# Designing a minibinder against an HNH endonuclease

A phenylalanine sits among arginines on one helix of our target, an HNH endonuclease from Enterobacterales. Nearby strands and loops complete the site, which faces a 92-residue minibinder.

Target sequence: MVKSANGRMPINGKFAGRMYPLESLPVGIRSKYPHSVPFNHAGFPDFTRYAIKNVRIELGRTRGIDFARADRAAGYDRANPRPGNYTWHHYQDSGYMQLIPTDIHAAVKHTGGIATGR

Starting binder: QFEIDFSGFDLDEEMREYLEMTARMFARILRLVESGGSVRVRYFPSDNDDNPYEDIYIFYDSNGDIIIAFYADEMRLFYRYFRRYLRRRLAQ

Modelled complex:
Amino acid sequence: MVKSANGRMPINGKFAGRMYPLESLPVGIRSKYPHSVPFNHAGFPDFTRYAIKNVRIELGRTRGIDFARADRAAGYDRANPRPGNYTWHHYQDSGYMQLIPTDIHAAVKHTGGIATGR
Amino acid sequence: QFEIDFSGFDLDEEMREYLEMTARMFARILRLVESGGSVRVRYFPSDNDDNPYEDIYIFYDSNGDIIIAFYADEMRLFYRYFRRYLRRRLAQ
């Protein structure tokens, strides 16, 4: 299990190498997302099964800049914006971004990939 | 139409584009409410005591479909510049 940059264990790091329990999800979320989200051996979630876009970016100084860069890398723009019900997730590999449904992202509490450093 | 821009602010182009995108998304929520539509917001706290701004706010329509979500730090950053935008507009 890997500690974050601030020396704390990742949120829900106890699930390292295991699956997030479906019974811990609200019933509406479980019915939409029946596949458990695995946590890797470092204690970070792997949302890959639910990702609709995967891009690699150079990380900026803020989360907002990272999202703008990810949008451009994925081909989104003002005329064709990112779907509003999806959220960019910082994967544990630096600069690797996954676009996943907002509700499963929020329901499975976790520490994002930027916690180990920018 | 309700459009917010940050021209004339001392911002790099990338930050300006991000803030203006955020402004357009927030303005859509406000216009939906003004037209009589319903918007619900739910708060999803992070368990990270060292960074409470990782909390997420999710906005839903009357059907329960997600319209958009913002991290708390995104909303805080947007609010800082939006206040400055309003002051400048009212001074003109």

Every structure and outcome here is computed, with each design judged at its predicted interface, and nothing is measured. Each variant is compared with the working design, the best so far, and only improvements carry forward.

## The first helix and the outer contacts

Problem: Binder E14, in the first helix, lies against target I65 and R69 and forms salt bridges with R69 and R72. Does E14->K show enhanced predicted affinity over the working design?

Solution: No, greatly diminished. No reliable bound structure emerges. Lysine puts a positive charge beside the arginines, probably turning attraction into repulsion.

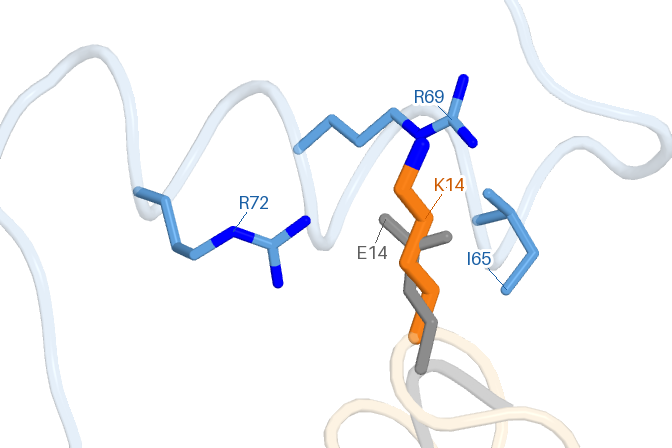
E14->K is overlaid on the earlier pose near target I65, R69 and R72, with the old side chain gray, the new one orange and target residues blue. These views use one predicted model apiece and draw its polar contacts as dashes; the text follows the consensus of the predictions, so the two can differ.

Problem: Binder F44, in the first strand, rests on target A106, while binder I67, in the third, only grazes target G84 and N85. Give me a call on F44->M + I67->R: keep, cut, or indifferent?

Solution: Cut; predicted binding worsens sharply, and the binder's placement becomes uncertain. Losing the ring or introducing a charge could be responsible, but this pair cannot tell us which.

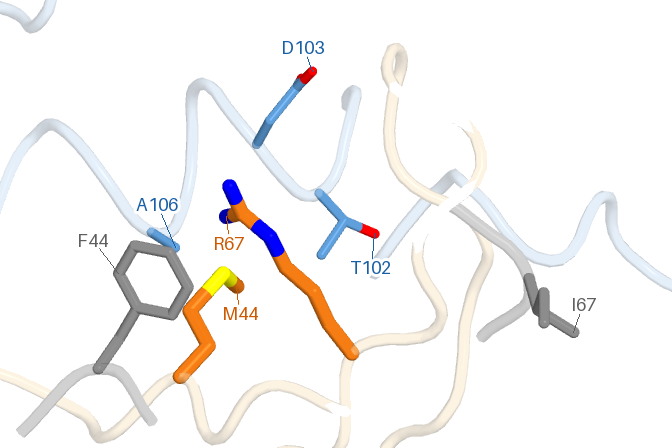
F44->M + I67->R is overlaid on the earlier pose near target T102, D103 and A106.

Problem: Binder E3, in a loop, forms a salt bridge with target R78. Tell me plainly whether E3->A helps or harms predicted binding.

Solution: Neither, really. Alanine makes no lasting target contact, so this bridge seems dispensable, perhaps because a flexible chain end holds it loosely. E3 stays.

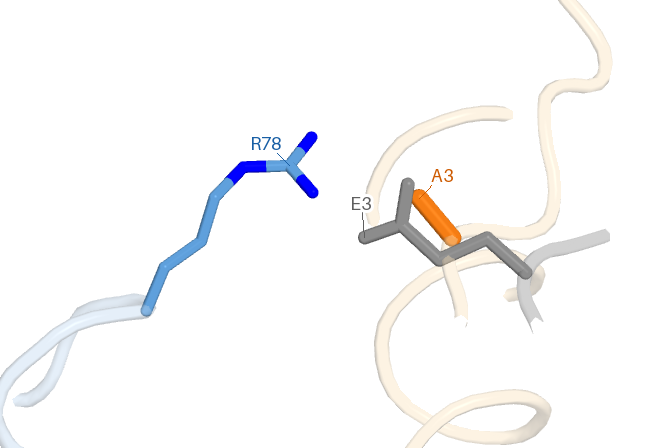
E3->A is shown with target R78.

## Around target R63 and F67

Problem: Binder Y71, in the third strand, packs against target R63, F67 and H105 and hydrogen-bonds to H105. Does Y71->W show enhanced predicted affinity?

Solution: No, diminished. Tryptophan touches the same residues but loses the hydrogen bond. Tyrosine's hydroxyl, or its smaller ring, probably suits this spot better.

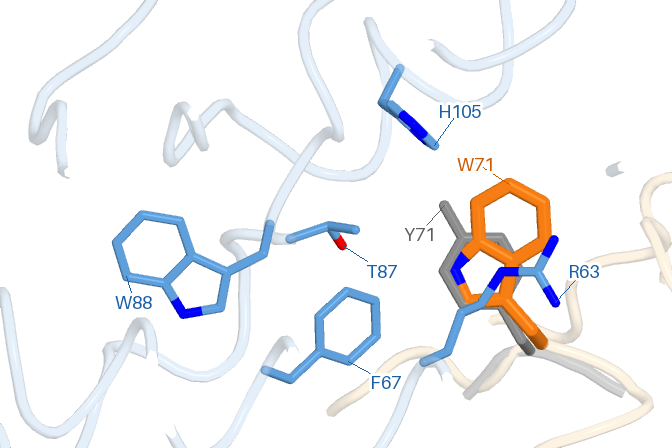
Y71->W is shown with target R63, F67, T87, W88 and H105.

Problem: Binder Y53, in a loop, just brushes target R63. What is the call on Y53->D: keep, cut, or indifferent?

Solution: Keep; predicted binding improves, and D53 joins the working design. Aspartate also scarcely reaches R63, so direct contacts do not explain the gain. A negative charge near the arginine may help from a distance.

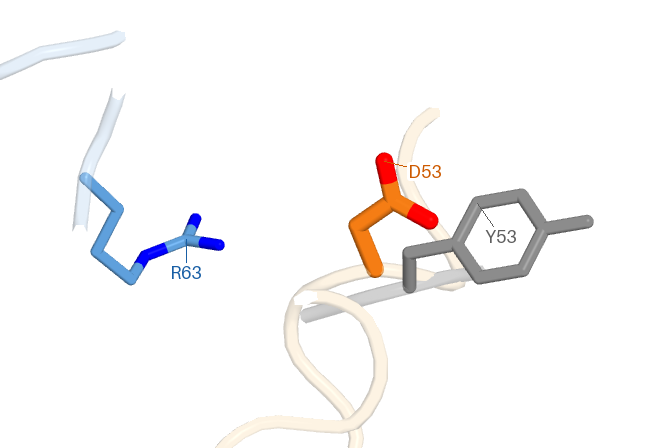
Y53->D is shown with target R63.

Problem: Binder I67 makes only glancing contact with target G84 and N85. Does I67->Y help or harm predicted binding?

Solution: It harms it badly, leaving no dependable model of the complex. Such slight contacts cannot account for this. Isoleucine may instead support the binder's own fold.

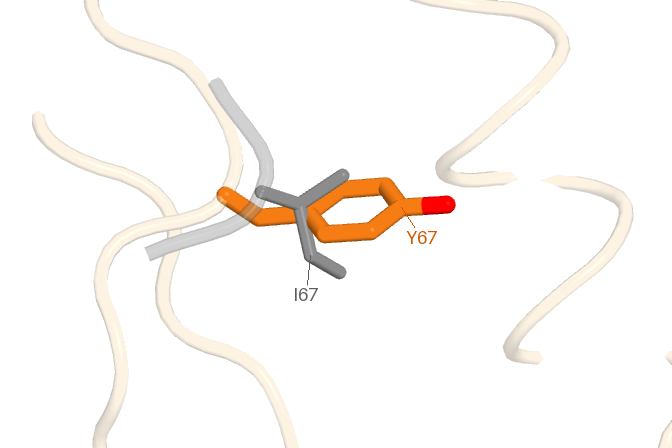
I67->Y is shown, with no target residue close enough to draw.

Problem: Binder E54, in a loop, began with a salt bridge to target R63 but now only skims it. Is affinity predicted to be enhanced by E54->R?

Solution: No, greatly diminished, with no convincing bound arrangement. The likely cause is repulsion between the new arginine and R63. Charge can matter even where contact is light.

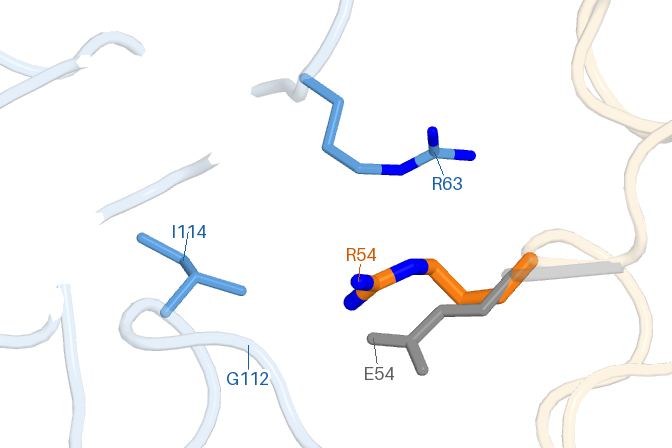
E54->R is shown with target R63, G112 and I114.

Problem: Binder D50, in a loop, lies against target R8 in a salt bridge, and binder I67 is at the fringe of target G84 and N85. Keep, cut, or indifferent on D50->E + I67->E?

Solution: Cut; predicted binding falls steeply, and the model cannot place the binder reliably. Position 50 keeps its charge, and position 67 has already proved sensitive. That makes I67->E the stronger suspect, though neither substitution is tested alone.

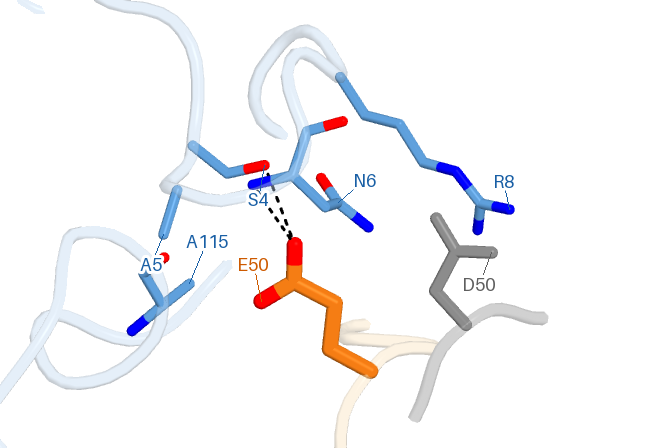
D50->E is shown with target S4, A5, N6, R8 and A115.

Problem: In the binder's second helix, D73 presses against target R63 in a salt bridge, and E74 rests on target F67. Plainly, does D73->E + E74->V help or harm predicted binding?

Solution: It harms it severely, and no trustworthy complex results. A longer acid might misalign the bridge, while valine removes a charge and is less suited to helices. Their effects cannot be separated here.

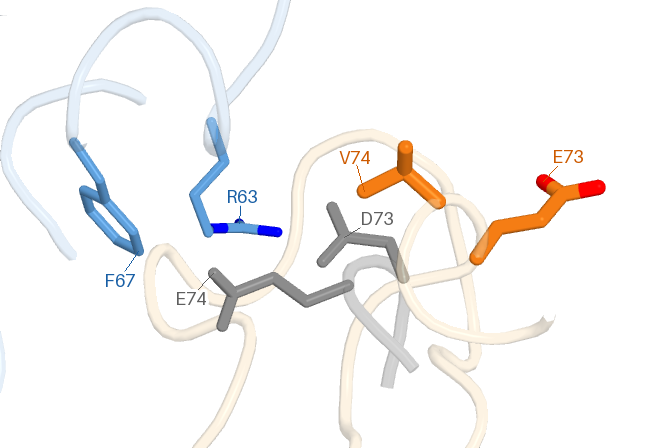
D73->E + E74->V is overlaid on the earlier pose near target R63 and F67.

## The helical face and the third strand

Problem: Binder E34, in the first helix, has no persistent contact with the target. Does E34->Q show enhanced predicted affinity?

Solution: No, comparable. Glutamine also stays clear of the target, which probably explains the indifference. A backbone hydrogen bond appears between binder D53 and target R63 without evident benefit. E34 stays.

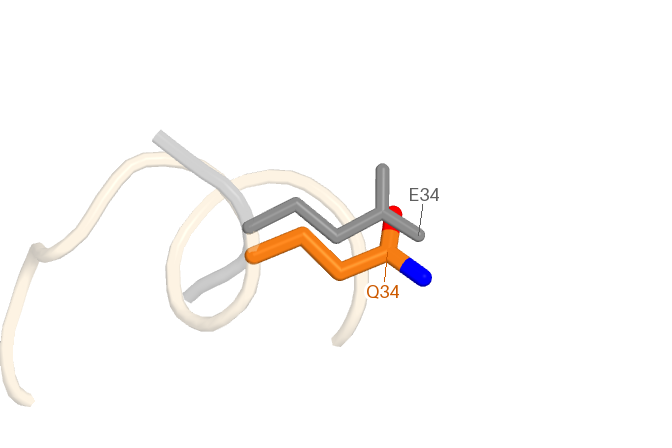
E34->Q is shown, with no target residue near enough to draw.

Problem: Binder Y71 now nestles against target R63, F67 and T87. Give me a call on Y71->S: keep, cut, or indifferent?

Solution: Cut; predicted binding is far worse, and the binder finds no clear placement. Serine offers a hydroxyl but lacks the ring and the reach. Since tryptophan costs less, aromatic packing appears to be the main requirement, with tyrosine the best fit tried.

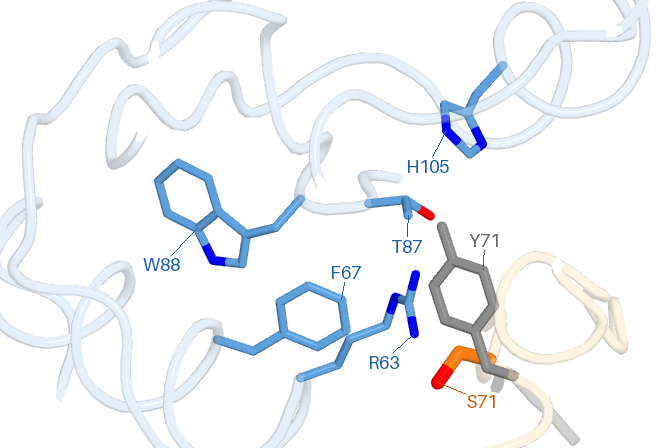
Y71->S is shown with target R63, F67, T87, W88 and H105.

Problem: Binder D12, in a loop, forms a salt bridge with target R61, and binder Y18, in the first helix, covers target G64. Does D12->P + Y18->Q help or harm predicted binding?

Solution: It harms it greatly, leaving the bound structure unresolved. Proline removes the charge and restricts the backbone, while glutamine gives up a flat ring that can lie close against glycine. Either could be responsible.

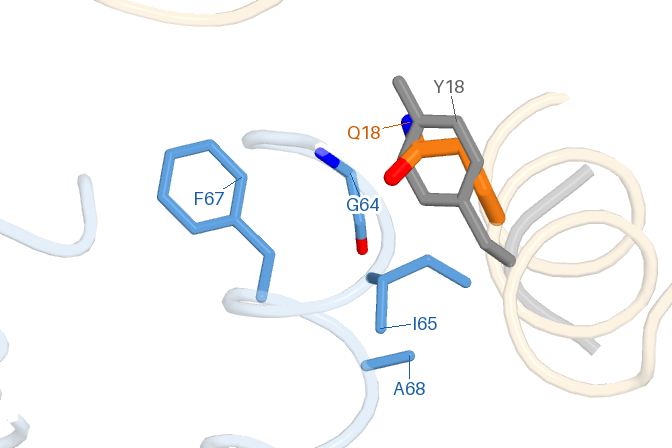
D12->P + Y18->Q is overlaid on the earlier pose near target G64, I65, F67 and A68.

Problem: Binder I67 still hardly meets target G84 and N85. Would you expect enhanced affinity from I67->F?

Solution: No, predicted affinity is greatly diminished, with no credible docking. Phenylalanine fares as poorly as tyrosine, so greasiness alone seems insufficient. Every variant replacing I67 has suffered, which suggests that its branched, nonpolar shape matters within the binder.

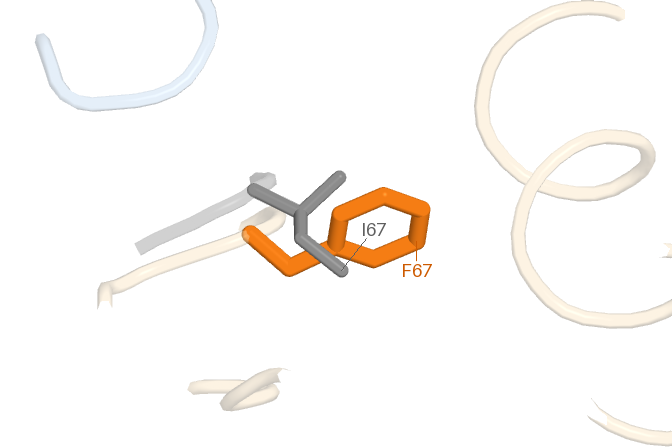
I67->F is shown, with no target residue within drawing range.

Problem: Binder E74 leans on target F67 from the second helix. Is E74->L a keep, a cut, or indifferent?

Solution: Cut; predicted binding worsens drastically, and the complex is no longer modelled with confidence. Leucine looks a natural partner for phenylalanine, so that contact does not explain the loss. Both leucine and the earlier valine remove an acid, which may be valuable near this arginine-rich helix.

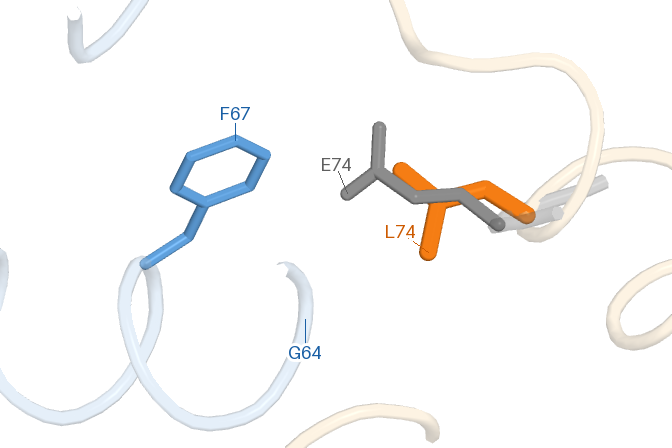
E74->L is shown with target G64 and F67.

## Along the target loop from Y76 to N85

Problem: Binder A69, in the third strand, lightly touches target G84, T87 and T102. Tell me whether A69->G helps or harms predicted binding.

Solution: It helps, and G69 enters the working design. Its backbone hydrogen-bonds to the backbone of target G84, probably because removing the methyl group allows a closer approach.

The first helix changes its contacts too. Binder Y18 leaves target G64 for F67 and A68, binder E20 gains a salt bridge with target R78, and binder E14 loses its packing against target I65.

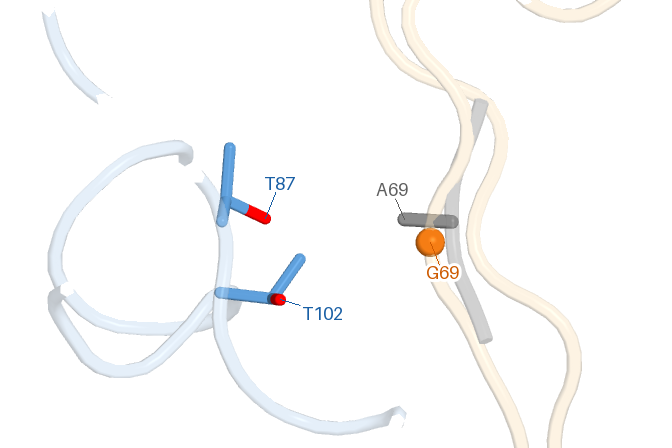
A69->G is shown with target T87 and T102.

Problem: Binder E20, in the first helix, lies along target R78 and pairs with its charge. Does E20->D show enhanced predicted affinity?

Solution: No, diminished. Aspartate keeps the salt bridge but loses the packing, and binder M21 loses contact with target D71 and Y76. Glutamate's extra length, or its greater preference for helices, may keep this stretch seated.

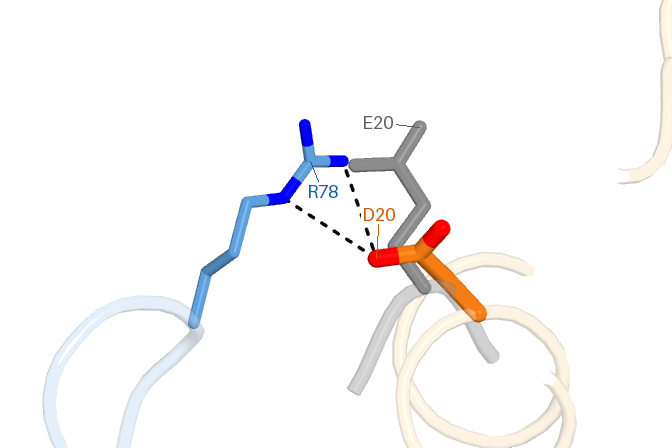
E20->D is shown with target R78.

Problem: Binder I66, in a loop, sits against target N85 and D103, while binder I68, in the third strand, just reaches target G84. What is the call on I66->V + I68->S: keep, cut, or indifferent?

Solution: Keep; predicted binding improves, and both substitutions carry forward. V66 retains the same partners, while S68 packs against G84 and hydrogen-bonds to its backbone. Smaller side chains may fit this loop more closely, though neither earns the credit alone.

Elsewhere, binder D12 and E14 gain packing against target I65, and E14 gains a backbone hydrogen bond with target R72. Binder E20 loses its bridge to target R78, binder M21 its contact with target D71, and binder E54 a hydrogen bond to the backbone of target G112.

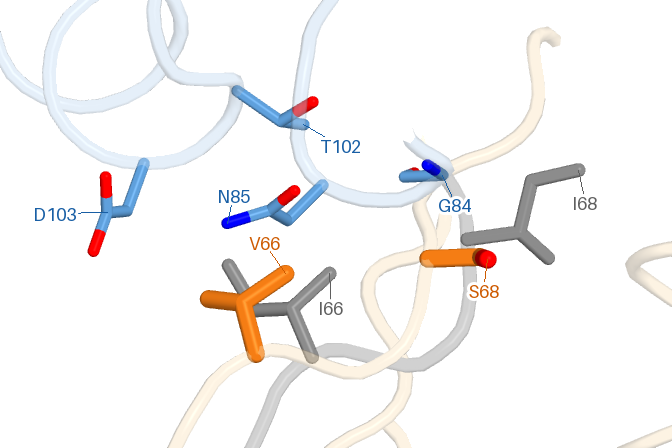
I66->V + I68->S is shown with target G84, N85, T102 and D103.

## The whole interface

The best design carries Y53->D + I66->V + I68->S + A69->G. It is predicted to bind far better than the starting design, with a confidently modelled interface.

Final binder: QFEIDFSGFDLDEEMREYLEMTARMFARILRLVESGGSVRVRYFPSDNDDNPDEDIYIFYDSNGDVISGFYADEMRLFYRYFRRYLRRRLAQ

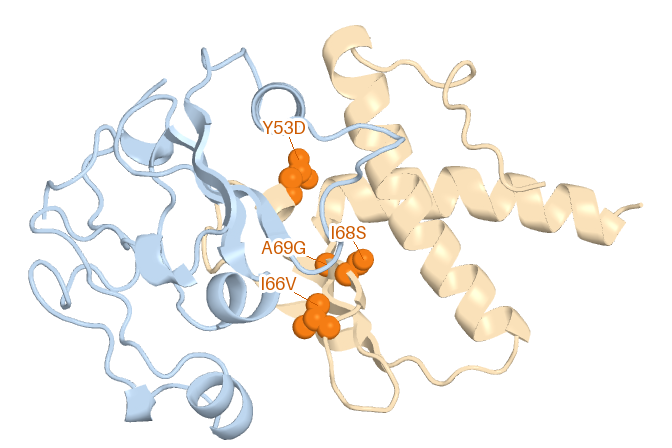
The final complex shows the target in pale blue, the binder in pale orange and the changed side chains as orange spheres.

The predictions favor tyrosine at binder position 71, against target R63, F67 and T87, and acids near the target's arginines: binder E14 by R69, and D53 and E54 by R63. They also prefer glutamate at binder positions 20 and 74. Beside target G84 and N85 they favor small residues, namely glycine at binder 69 and the pairing of valine at 66 with serine at 68.

In the final model, binder M15 and Y18 cover the target helix, and M21 and M25 lie along the following loop. Binder F44 meets target A106, while binder D50 and D73 pair with target R8 and R63, respectively. None of these is tested alone.

The predictions argue against positive charge at binder positions 14 and 54, a nonpolar residue at 74, and losing the ring at 71. They also favor leaving binder I67 in place, however little of the target it touches.